Researcher: The target is TsaB from Bacteroidota, the dimerization subunit of the tRNA threonylcarbamoyltransferase complex. Its sequence is: MALILSLETSASSCAVALHHEKALVSTLEVNEPQAHASKLASLIHDVFKESGFHIRQLNAVAVSAGPGSYTGLRIGTSTAKGICYAYNIPLIAVNTLDVLAVSFLEQHDGKKGLLCPMIDAKRMEVYCQVMDSGLNIVQAVEAKVVDETSFSELLKDHEMFFFGDGAAKCSAVITHSNAVFVDHIRPEASMLGRMASEKFEKKEFEDLVAFTPFYLKDFVAKKAGSVF

The starting design is an 83-residue minibinder: MSDDFDYEDSKEYLRFYLKLMKEGQEQYGDETVEQIMKVILDKFGPKNYEILLKLLKEIEDEDPELKEVVKLMKKKVEEAIKE

The predicted pose of the binder on its target:
């Protein structure tokens, strides 16, 4: 009977979810332009208070592994590691693009076609992958400079759904009639927790010492020196 | 943006870690505490160690129950500064 805390901090929002035996028990979110560590700590306290579970009952902590915001991923990862060390429990990581895809399907059940979750990588670059509606990988995660010919082979034969914070800028460039841009899809902590519950059963745990999320690599280097 | 350093945000986050250190020390002993201290040092980075010492003093004054783990963390920061 697994109790799993999930921390979704890869996007502009800061969200937590608590799952027990794979069922969502409580979820809380703060949507602010600048997600902060103090907000995350408060959400964790409140989700346990609301649920009636004690943090000592945790069996694992899950995080979005990225790609995503450097600041958000660093906060989520370090918070999760601290909890895992304090209670001697495993860390679970889930790719943010996978969380986005599951979040899309939760809101748009029954859609047929290919899924393309997209995370903004600045300029006309995105981190994306292509999946079928069963979540099988069609094109693996990559950093892609998007232009009018992007995805053209897939778009010939498939309706494709583009979503995530990288998608809006692509809509001006990808104009194929099979391309559908869906607003307001964000990685949901509740979906992260469902995926984490599955990984827990399979004992798919991270190396707590070595784990590092997938930062926006070039952004981190350029932020240290200048804005590119 | 810089490392998103915000004094009050960092203080509240540090308080959270210190509570985790206290909990971990009580349940699992000093090895767990050592790992949490490494997470704290990594989060702040060397350029912020003097600020970290200031925050630790403030938290010690505000939360006496954390005094033991604050002492451990201060020692760890001071050792890291000497490197």
């Amino acid at each position: 009977m697994a109790l799993i805390l999930s921390l979704e901090t890869s996007a502009s929002s800061c969200a937590v979810a608590l799952h027990h035996e794979k069922a969502l028990v409580s979820t809380l979110e703060v949507n602010e332009p600048q997600a902060h560590a103090s907000k995350l700590a408060s959400l964790i306290h409140d989700v346990f208070k609301e649920s009636g579970f004690h943090i000592r009952q945790l069996n694992a902590v899950a995080v979005s592994a990225g790609p995503g915001s450097y600041t958000g991923l660093r906060i989520g990862t370090s918070t999760a590691k601290g909890i895992c060390y304090a209670y001697n429990i495993p860390l679970i990581a889930v790719n943010t693009l996978d969380v986005l895809a599951v979040s899309f399907l939760e809101q748009h059940d029954g859609k047929k076609g290919l899924l393309c979750p997209m995370i903004d990588a600045k300029r006309m670059e995105v981190y994306c992958q292509v999946m079928d509606s069963g979540l099988n990988i069609v094109q693996a995660v990559e950093a892609k400079v998007v232009d009018e010919t992007s995805f053209s082979e897939l778009l010939k034969d498939h309706e494709m759904f583009f979503f995530g914070d990288g998608a809006a800028k692509c809509s001006a460039v990808i104009t194929h009639s099979n391309a559908v841009f869906v607003d307001h899809i964000r990685p949901e902590a509740s979906m992260l927790g469902r995926m984490a519950s599955e990984k827990f059963e399979k004992k798919e745990f991270e190396d707590l010492v070595a784990f590092t999320p997938f930062y926006l690599k070039d952004f981190v280097a350029k932020k240290a020196g200048s804005v590119f | 943006m810089s490392d998103d350093f915000d004094y009050e945000d960092s203080k509240e986050y540090l308080r959270f870690y210190l509570k985790l250190m206290k909990e971990g020390q009580e349940q699992y002993g000093d090895e767990t505490v050592e790992q949490i201290m490494k997470v704290i040092l990594d989060k702040f980075g060397p350029k912020n160690y003097e600020i970290l010492l200031k925050l630790l003093k403030e938290i010690e004054d505000e939360d006496p129950e954390l005094k033991e783990v604050v002492k451990l963390m201060k020692k760890k920061v001071e050792e890291a500064i000497k490197e």

How does it sit on the target?

Modeller: It has no placement that can be trusted. Every structure and outcome here is computed, and none comes from a binding measurement. Each step mutates the best binder so far, the incumbent, and is judged against it.

Researcher: What does valine in place of Glu31 do, in the binder's second helix?

Modeller: It is predicted to be harmful, so the starting design stays. A charged side chain becomes a branched, hydrophobic one, but neither version has a reliable pose, so contacts cannot explain the result.

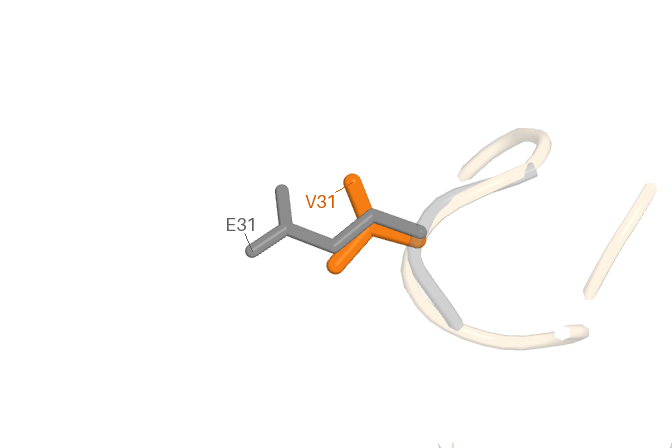
Valine in place of Glu31, with the old side chain gray and the new one orange; target residues, blue in close-ups, are too distant to be drawn. Dashes in these pictures mark polar contacts in a single prediction; some don't hold up in repeat predictions, and the text doesn't count them.

Researcher: And tyrosine in place of Phe16, in the first helix?

Modeller: That is expected to hurt too, and is dropped. The ring gains a hydroxyl, but with the binder still unplaced, its surroundings are uncertain.

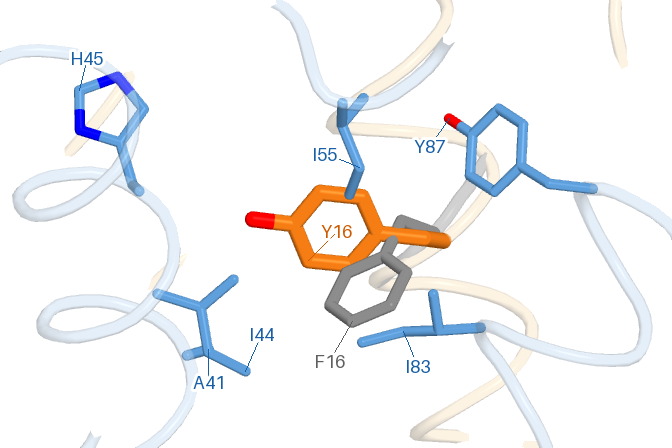
Tyrosine in place of Phe16, with target residues including Ala41, Ile44 and Ile83.

Researcher: What about prolines in place of Thr32 and Gln35, leucine in place of Lys43 and glutamine in place of Lys71?

Modeller: Together they are predicted to be very helpful, and give a new incumbent with a defined pose. In the second helix, Pro35 rests against target Tyr85, Pro32 grazes target Tyr85 and Ala86, and the backbone of Leu43 hydrogen-bonds to target Arg74. Gln71, in the fourth helix, makes no lasting contact. A less polar second helix may suit this surface, but no single mutation can be credited.

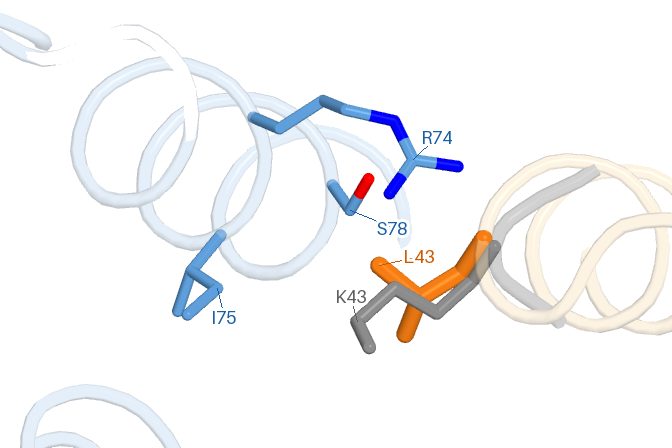
Leucine in place of Lys43, with target Arg74, Ile75 and Ser78.

Researcher: Suppose we put valine in place of Leu20, aspartate in place of Glu26, lysine in place of Tyr28 and leucine in place of Val39.

Modeller: This step is expected to hurt badly and is discarded. The pose becomes uncertain. In the incumbent, Leu20 covers target Gly82, Ile83 and Ala86, Tyr28 lies against target Tyr87 and Asn88, Val39 meets target Ser78 and Tyr85, and Glu26 brushes target Arg56. Shortening the leucine or trading a ring for a charge could spoil that packing, though the effects are inseparable.

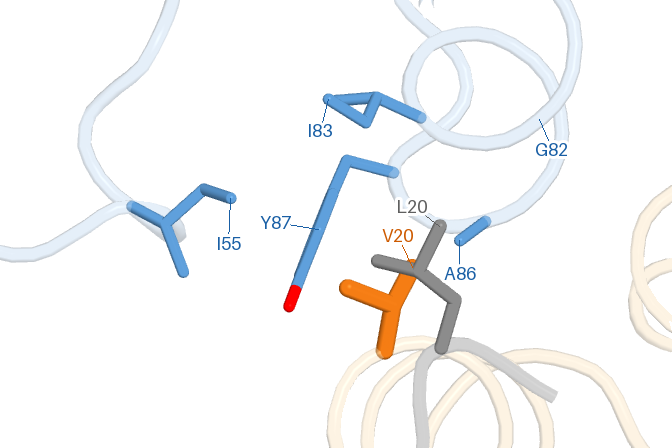
Valine in place of Leu20, with target residues including Gly82, Ile83 and Ala86.

Researcher: How does serine in place of Asp42 fare?

Modeller: It is predicted to be harmful, so aspartate stays. Either residue hydrogen-bonds to target Arg74 through its own backbone in the second helix, but elsewhere binder Asp9 stops packing against target Ala37. A negative charge near the arginine may be useful, although the unchanged local contact does not establish that.

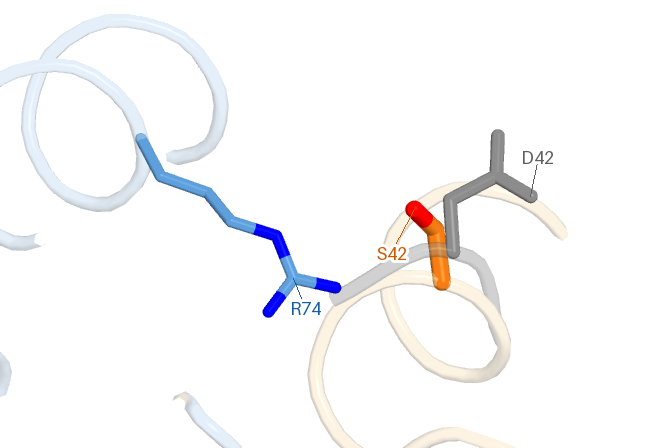
Serine in place of Asp42, with target Arg74.

Researcher: What happens with tyrosine in place of Pro32?

Modeller: The mutation is expected to hurt greatly, and proline is retained. Proline only skims target Tyr85 and Ala86, yet with tyrosine the binder has no dependable placement. Perhaps proline's compact ring or constrained backbone shapes the second helix, so a light contact need not mean a freely changeable position.

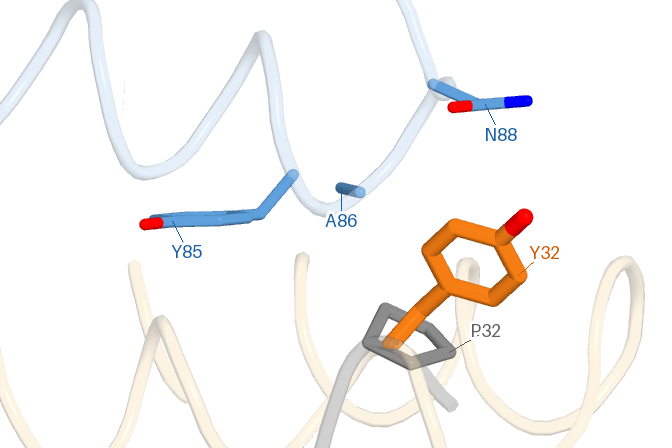
Tyrosine in place of Pro32, with target Tyr85, Ala86 and Asn88.

Researcher: Take histidine in place of Glu23, aspartate in place of Glu26, and leucines in place of Pro32 and Ile36.

Modeller: That set is predicted to be very harmful, leaving the incumbent unchanged. No clear pose survives. Beforehand, Glu23 hydrogen-bonds to target Tyr87 and Ile36 packs against target Tyr85 and Ala86, while Glu26 and Pro32 make only glancing contact. Even leucine's different branching could alter the fit, but any of these mutations might be responsible.

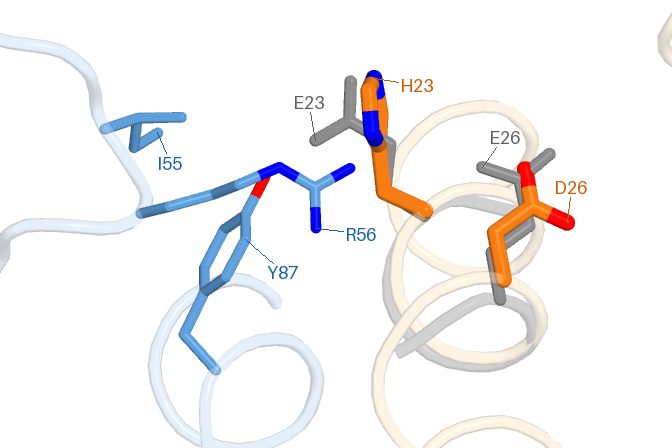
Histidine in place of Glu23 and aspartate in place of Glu26, with target Ile55, Arg56 and Tyr87.

Researcher: What about histidine in place of Val39, alone?

Modeller: It is expected to hurt severely, so valine stays. From the second helix, valine contacts target Ser78 and Tyr85. Histidine keeps Ser78, hydrogen-bonds to its backbone and reaches target Lys81, but leaves Tyr85. Binder Leu43 gains packing against that serine while binder Tyr17 loses it. The new bond apparently cannot make up for disturbing a compact hydrophobic fit.

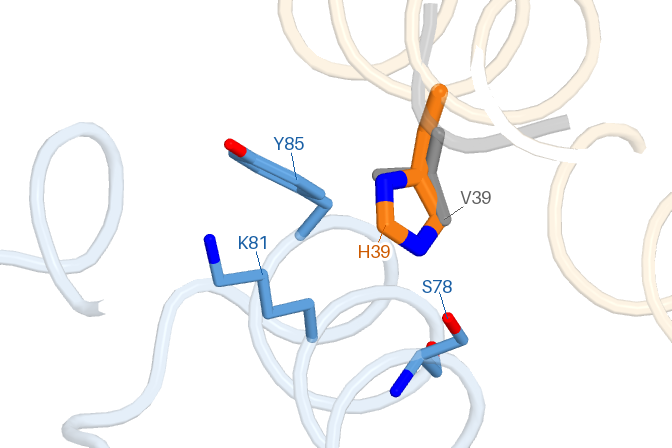
Histidine in place of Val39, with target Ser78, Lys81 and Tyr85.

Researcher: And tryptophan in place of Tyr13, in the first helix?

Modeller: This is predicted to be strongly harmful and is not kept. Both rings lie against target Ala37 and Ile75, but only tyrosine hydrogen-bonds to target Thr79 and the Ile75 backbone. Binder Leu43 again picks up target Ser78. The position seems to need tyrosine's hydroxyl, which a larger ring cannot replace.

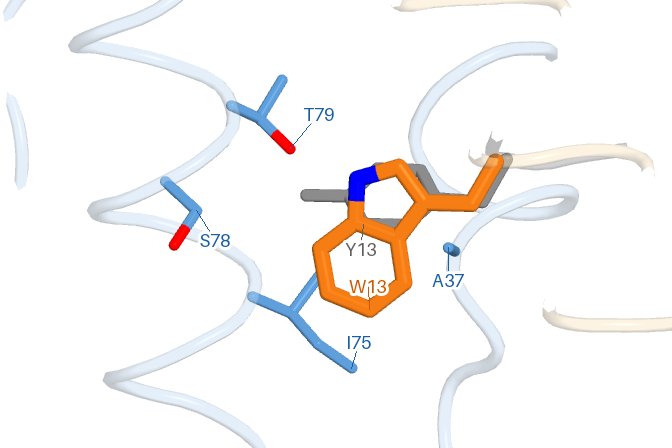
Tryptophan in place of Tyr13, with target Ala37, Ile75, Ser78 and Thr79.

Researcher: Consider asparagine in place of Asp9, glutamate in place of Tyr17, and arginines in place of Glu26 and Leu43.

Modeller: The combination is expected to hurt badly and is rejected. It has no settled pose. In the incumbent, Asp9 hydrogen-bonds to target Ser38, and Tyr17 to the backbone of target Ser78 and Thr79. The mutations put those bonds at risk and add positive charges at positions beside target Arg56 and Arg74. Lost bonds and repulsion are both plausible causes.

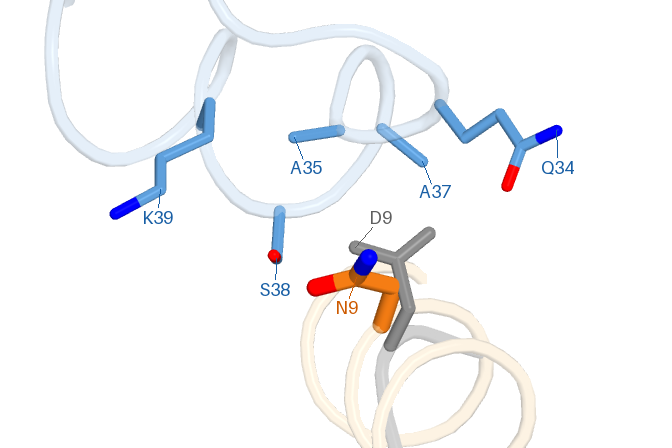
Asparagine in place of Asp9, with target residues including Ala37, Ser38 and Lys39.

Researcher: What does aspartate in place of Glu23 do?

Modeller: It is predicted to be helpful and joins the incumbent. This first-helix position keeps its hydrogen bond to target Tyr87, now packs against that ring and target Arg56, and forms a salt bridge with the arginine. Binder Glu26 also gains a salt bridge to it. The charge is unchanged, so the shorter side chain probably places the carboxylate better.

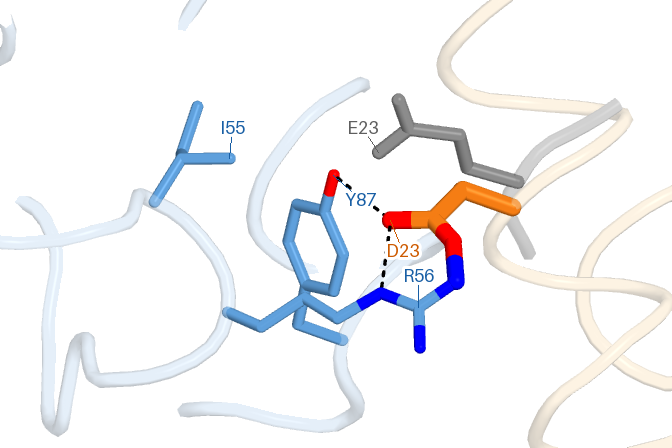
Aspartate in place of Glu23, with target Ile55, Arg56 and Tyr87.

Researcher: And threonine in place of Asp9, in the same helix?

Modeller: That is expected to hurt a great deal, so Asp9 remains. Aspartate now contacts target His36 and hydrogen-bonds to target Ser38 and the backbone of target Ala37 and Ser38. Threonine merely rests against the serine. Binder Tyr13 also trades its bond to target Thr79 for one to the His36 backbone, while binder Tyr17 gains packing against Thr79. A lone hydroxyl probably cannot reproduce the carboxylate's network.

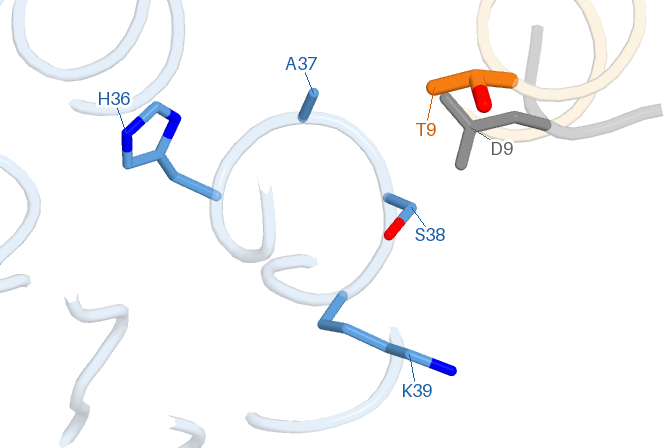
Threonine in place of Asp9, with target His36, Ala37, Ser38 and Lys39.

Researcher: How about phenylalanine in place of Tyr28, further along that helix?

Modeller: It is expected to help, and is carried forward. The hydrogen bond to the backbone of target Tyr87 disappears, but the ring still lies against target Tyr87 and Asn88 and adds target Ala86. Nonpolar packing seems worth more here than the hydroxyl, which must shed water to make its bond.

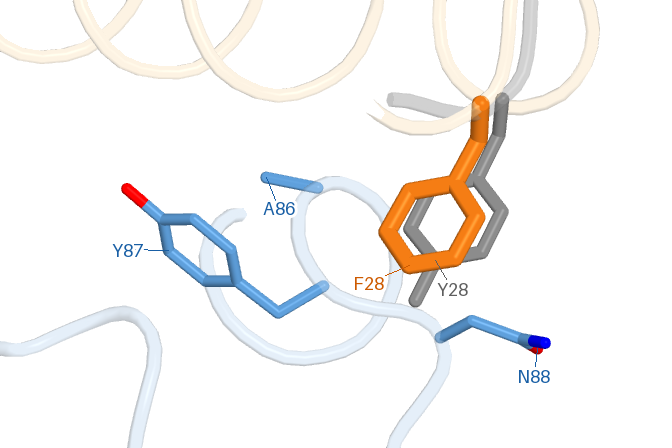
Phenylalanine in place of Tyr28, with target Ala86, Tyr87 and Asn88.

Researcher: What follows from leucine in place of Phe16?

Modeller: It is predicted to be very harmful, and phenylalanine stays. The ring spans target Ala41, Thr79 and Ile83, whereas leucine hardly reaches the first two and loses the third, and the binder shifts. Hydrophobicity alone appears insufficient without the ring's size and shape. Tyrosine also fares worse here, though in the unplaced starting design.

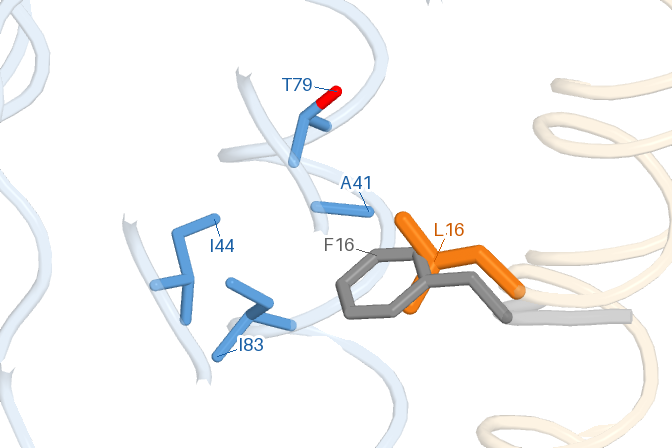
Leucine in place of Phe16, with target Ala41, Ile44, Thr79 and Ile83.

Researcher: Suppose we combine glutamate in place of Asp23, serine in place of Glu26, tyrosine in place of Val39 and isoleucine in place of Leu43.

Modeller: This step is expected to hurt greatly and is set aside. Glu23 keeps the salt bridge to target Arg56 but lacks the hydrogen bond to target Tyr87, and Ser26 loses its bridge. Tyr39 keeps target Tyr85 while exchanging target Ser78 for Lys81. Ile43 meets that serine but gives up the backbone bond to target Arg74. Binder Asp9 and Phe16 also lose contacts, although Tyr17 gains packing. The changes are too widespread to blame one mutation.

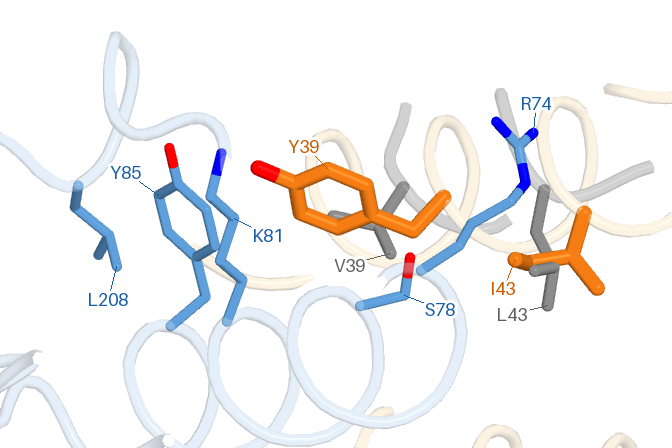
Tyrosine in place of Val39 and isoleucine in place of Leu43, with target residues including Arg74, Ser78, Lys81 and Tyr85.

Researcher: And tyrosine in place of Glu12, leucine in place of Glu26, methionine in place of Pro32 and glutamate in place of Asp42?

Modeller: They are predicted to be severely harmful together, so the incumbent stands. The pose is no longer reliable. Leucine cannot make Glu26's salt bridge to target Arg56, which may contribute. Glu12 and Pro32 only graze the target, and Asp42 bonds through its backbone, so contacts say little about their share.

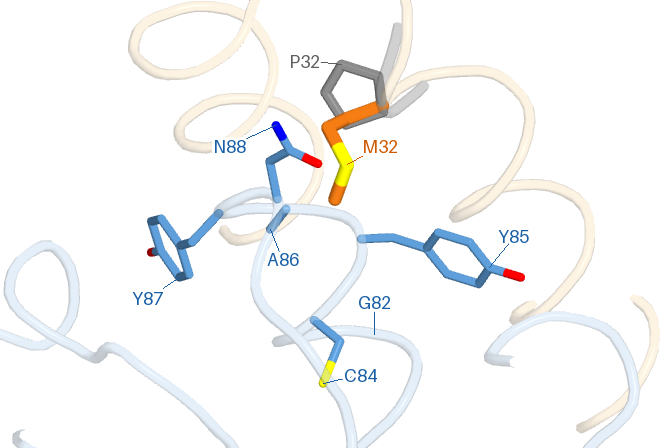
Methionine in place of Pro32, with target residues including Tyr85, Ala86 and Asn88.

Researcher: What about proline in place of Asp9, glutamate in place of Asp23, threonine in place of Val39 and valine in place of Leu43?

Modeller: These are expected to hurt badly, and none is kept. Pro9 has no stable contact, Glu23 lacks the hydrogen bond to target Tyr87, Thr39 loses target Tyr85, and Val43 only brushes target Arg74 and Ser78. The binder shifts: its Tyr7 meets target Ala37 and Ile75, its Tyr13 leaves that alanine, and its Gln27 leaves target Arg56. Losing the Asp9 network is a plausible contributor, given the result with threonine there.

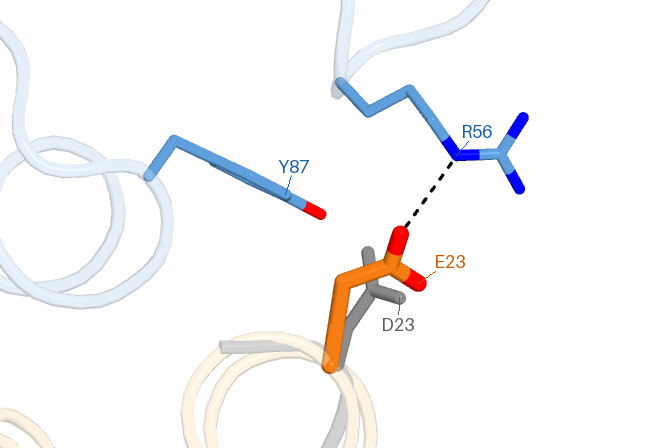
Glutamate in place of Asp23, with target Arg56 and Tyr87.

Researcher: Which design comes out best overall?

Modeller: The incumbent at the end is: MSDDFDYEDSKEYLRFYLKLMKDGQEQFGDEPVEPIMKVILDLFGPKNYEILLKLLKEIEDEDPELKEVVQLMKKKVEEAIKE

It carries prolines in place of Thr32 and Gln35, leucine in place of Lys43, glutamine in place of Lys71, aspartate in place of Glu23 and phenylalanine in place of Tyr28. Its interface is confidently modelled and predicted to be far better than the start's.

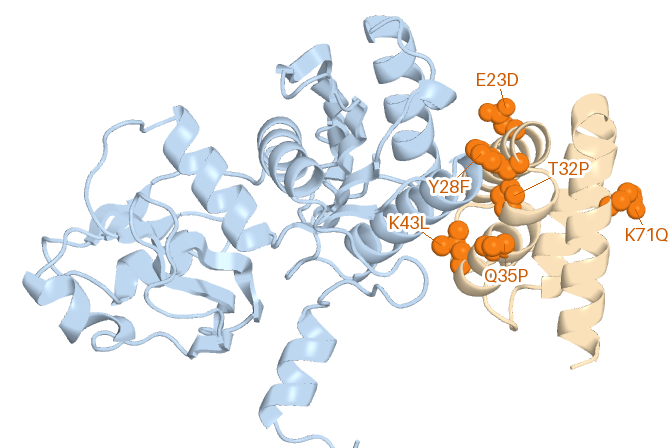
The whole final complex, with the target pale blue, the binder pale orange and side chains that differ from the start as orange spheres.

Researcher: So what does this target want from a binder?

Modeller: The predictions favor two helices with a hydrophobic middle and precisely placed polar groups. On the first, Phe16 and Leu20 cover the patch around target Ile83, and Phe28 offers a nonpolar ring to target Ala86, Tyr87 and Asn88. Asp9 supplies a carboxylate to target Ala37 and Ser38, while Tyr13 and Tyr17 hydrogen-bond around target Ile75, Ser78 and Thr79. The acids Asp23 and Glu26 pair with target Arg56, with the shorter acid preferred at 23.

On the second helix, they favor compact nonpolar residues, Pro35, Ile36 and Val39, against target Tyr85, with Pro32 nearby and the backbones of Asp42 and Leu43 bonding to target Arg74.

Single mutations argue against threonine at 9, tryptophan at 13, leucine at 16, tyrosine at 32, histidine at 39 and serine at 42. Preferences at binder positions 17, 20, 26, 35, 36 and 43 are less certain, because these change only in groups. The predictions favor keeping the hydrogen bonds of Asp9 and Tyr13, and avoiding polar groups that cost nonpolar packing at 28 and 39.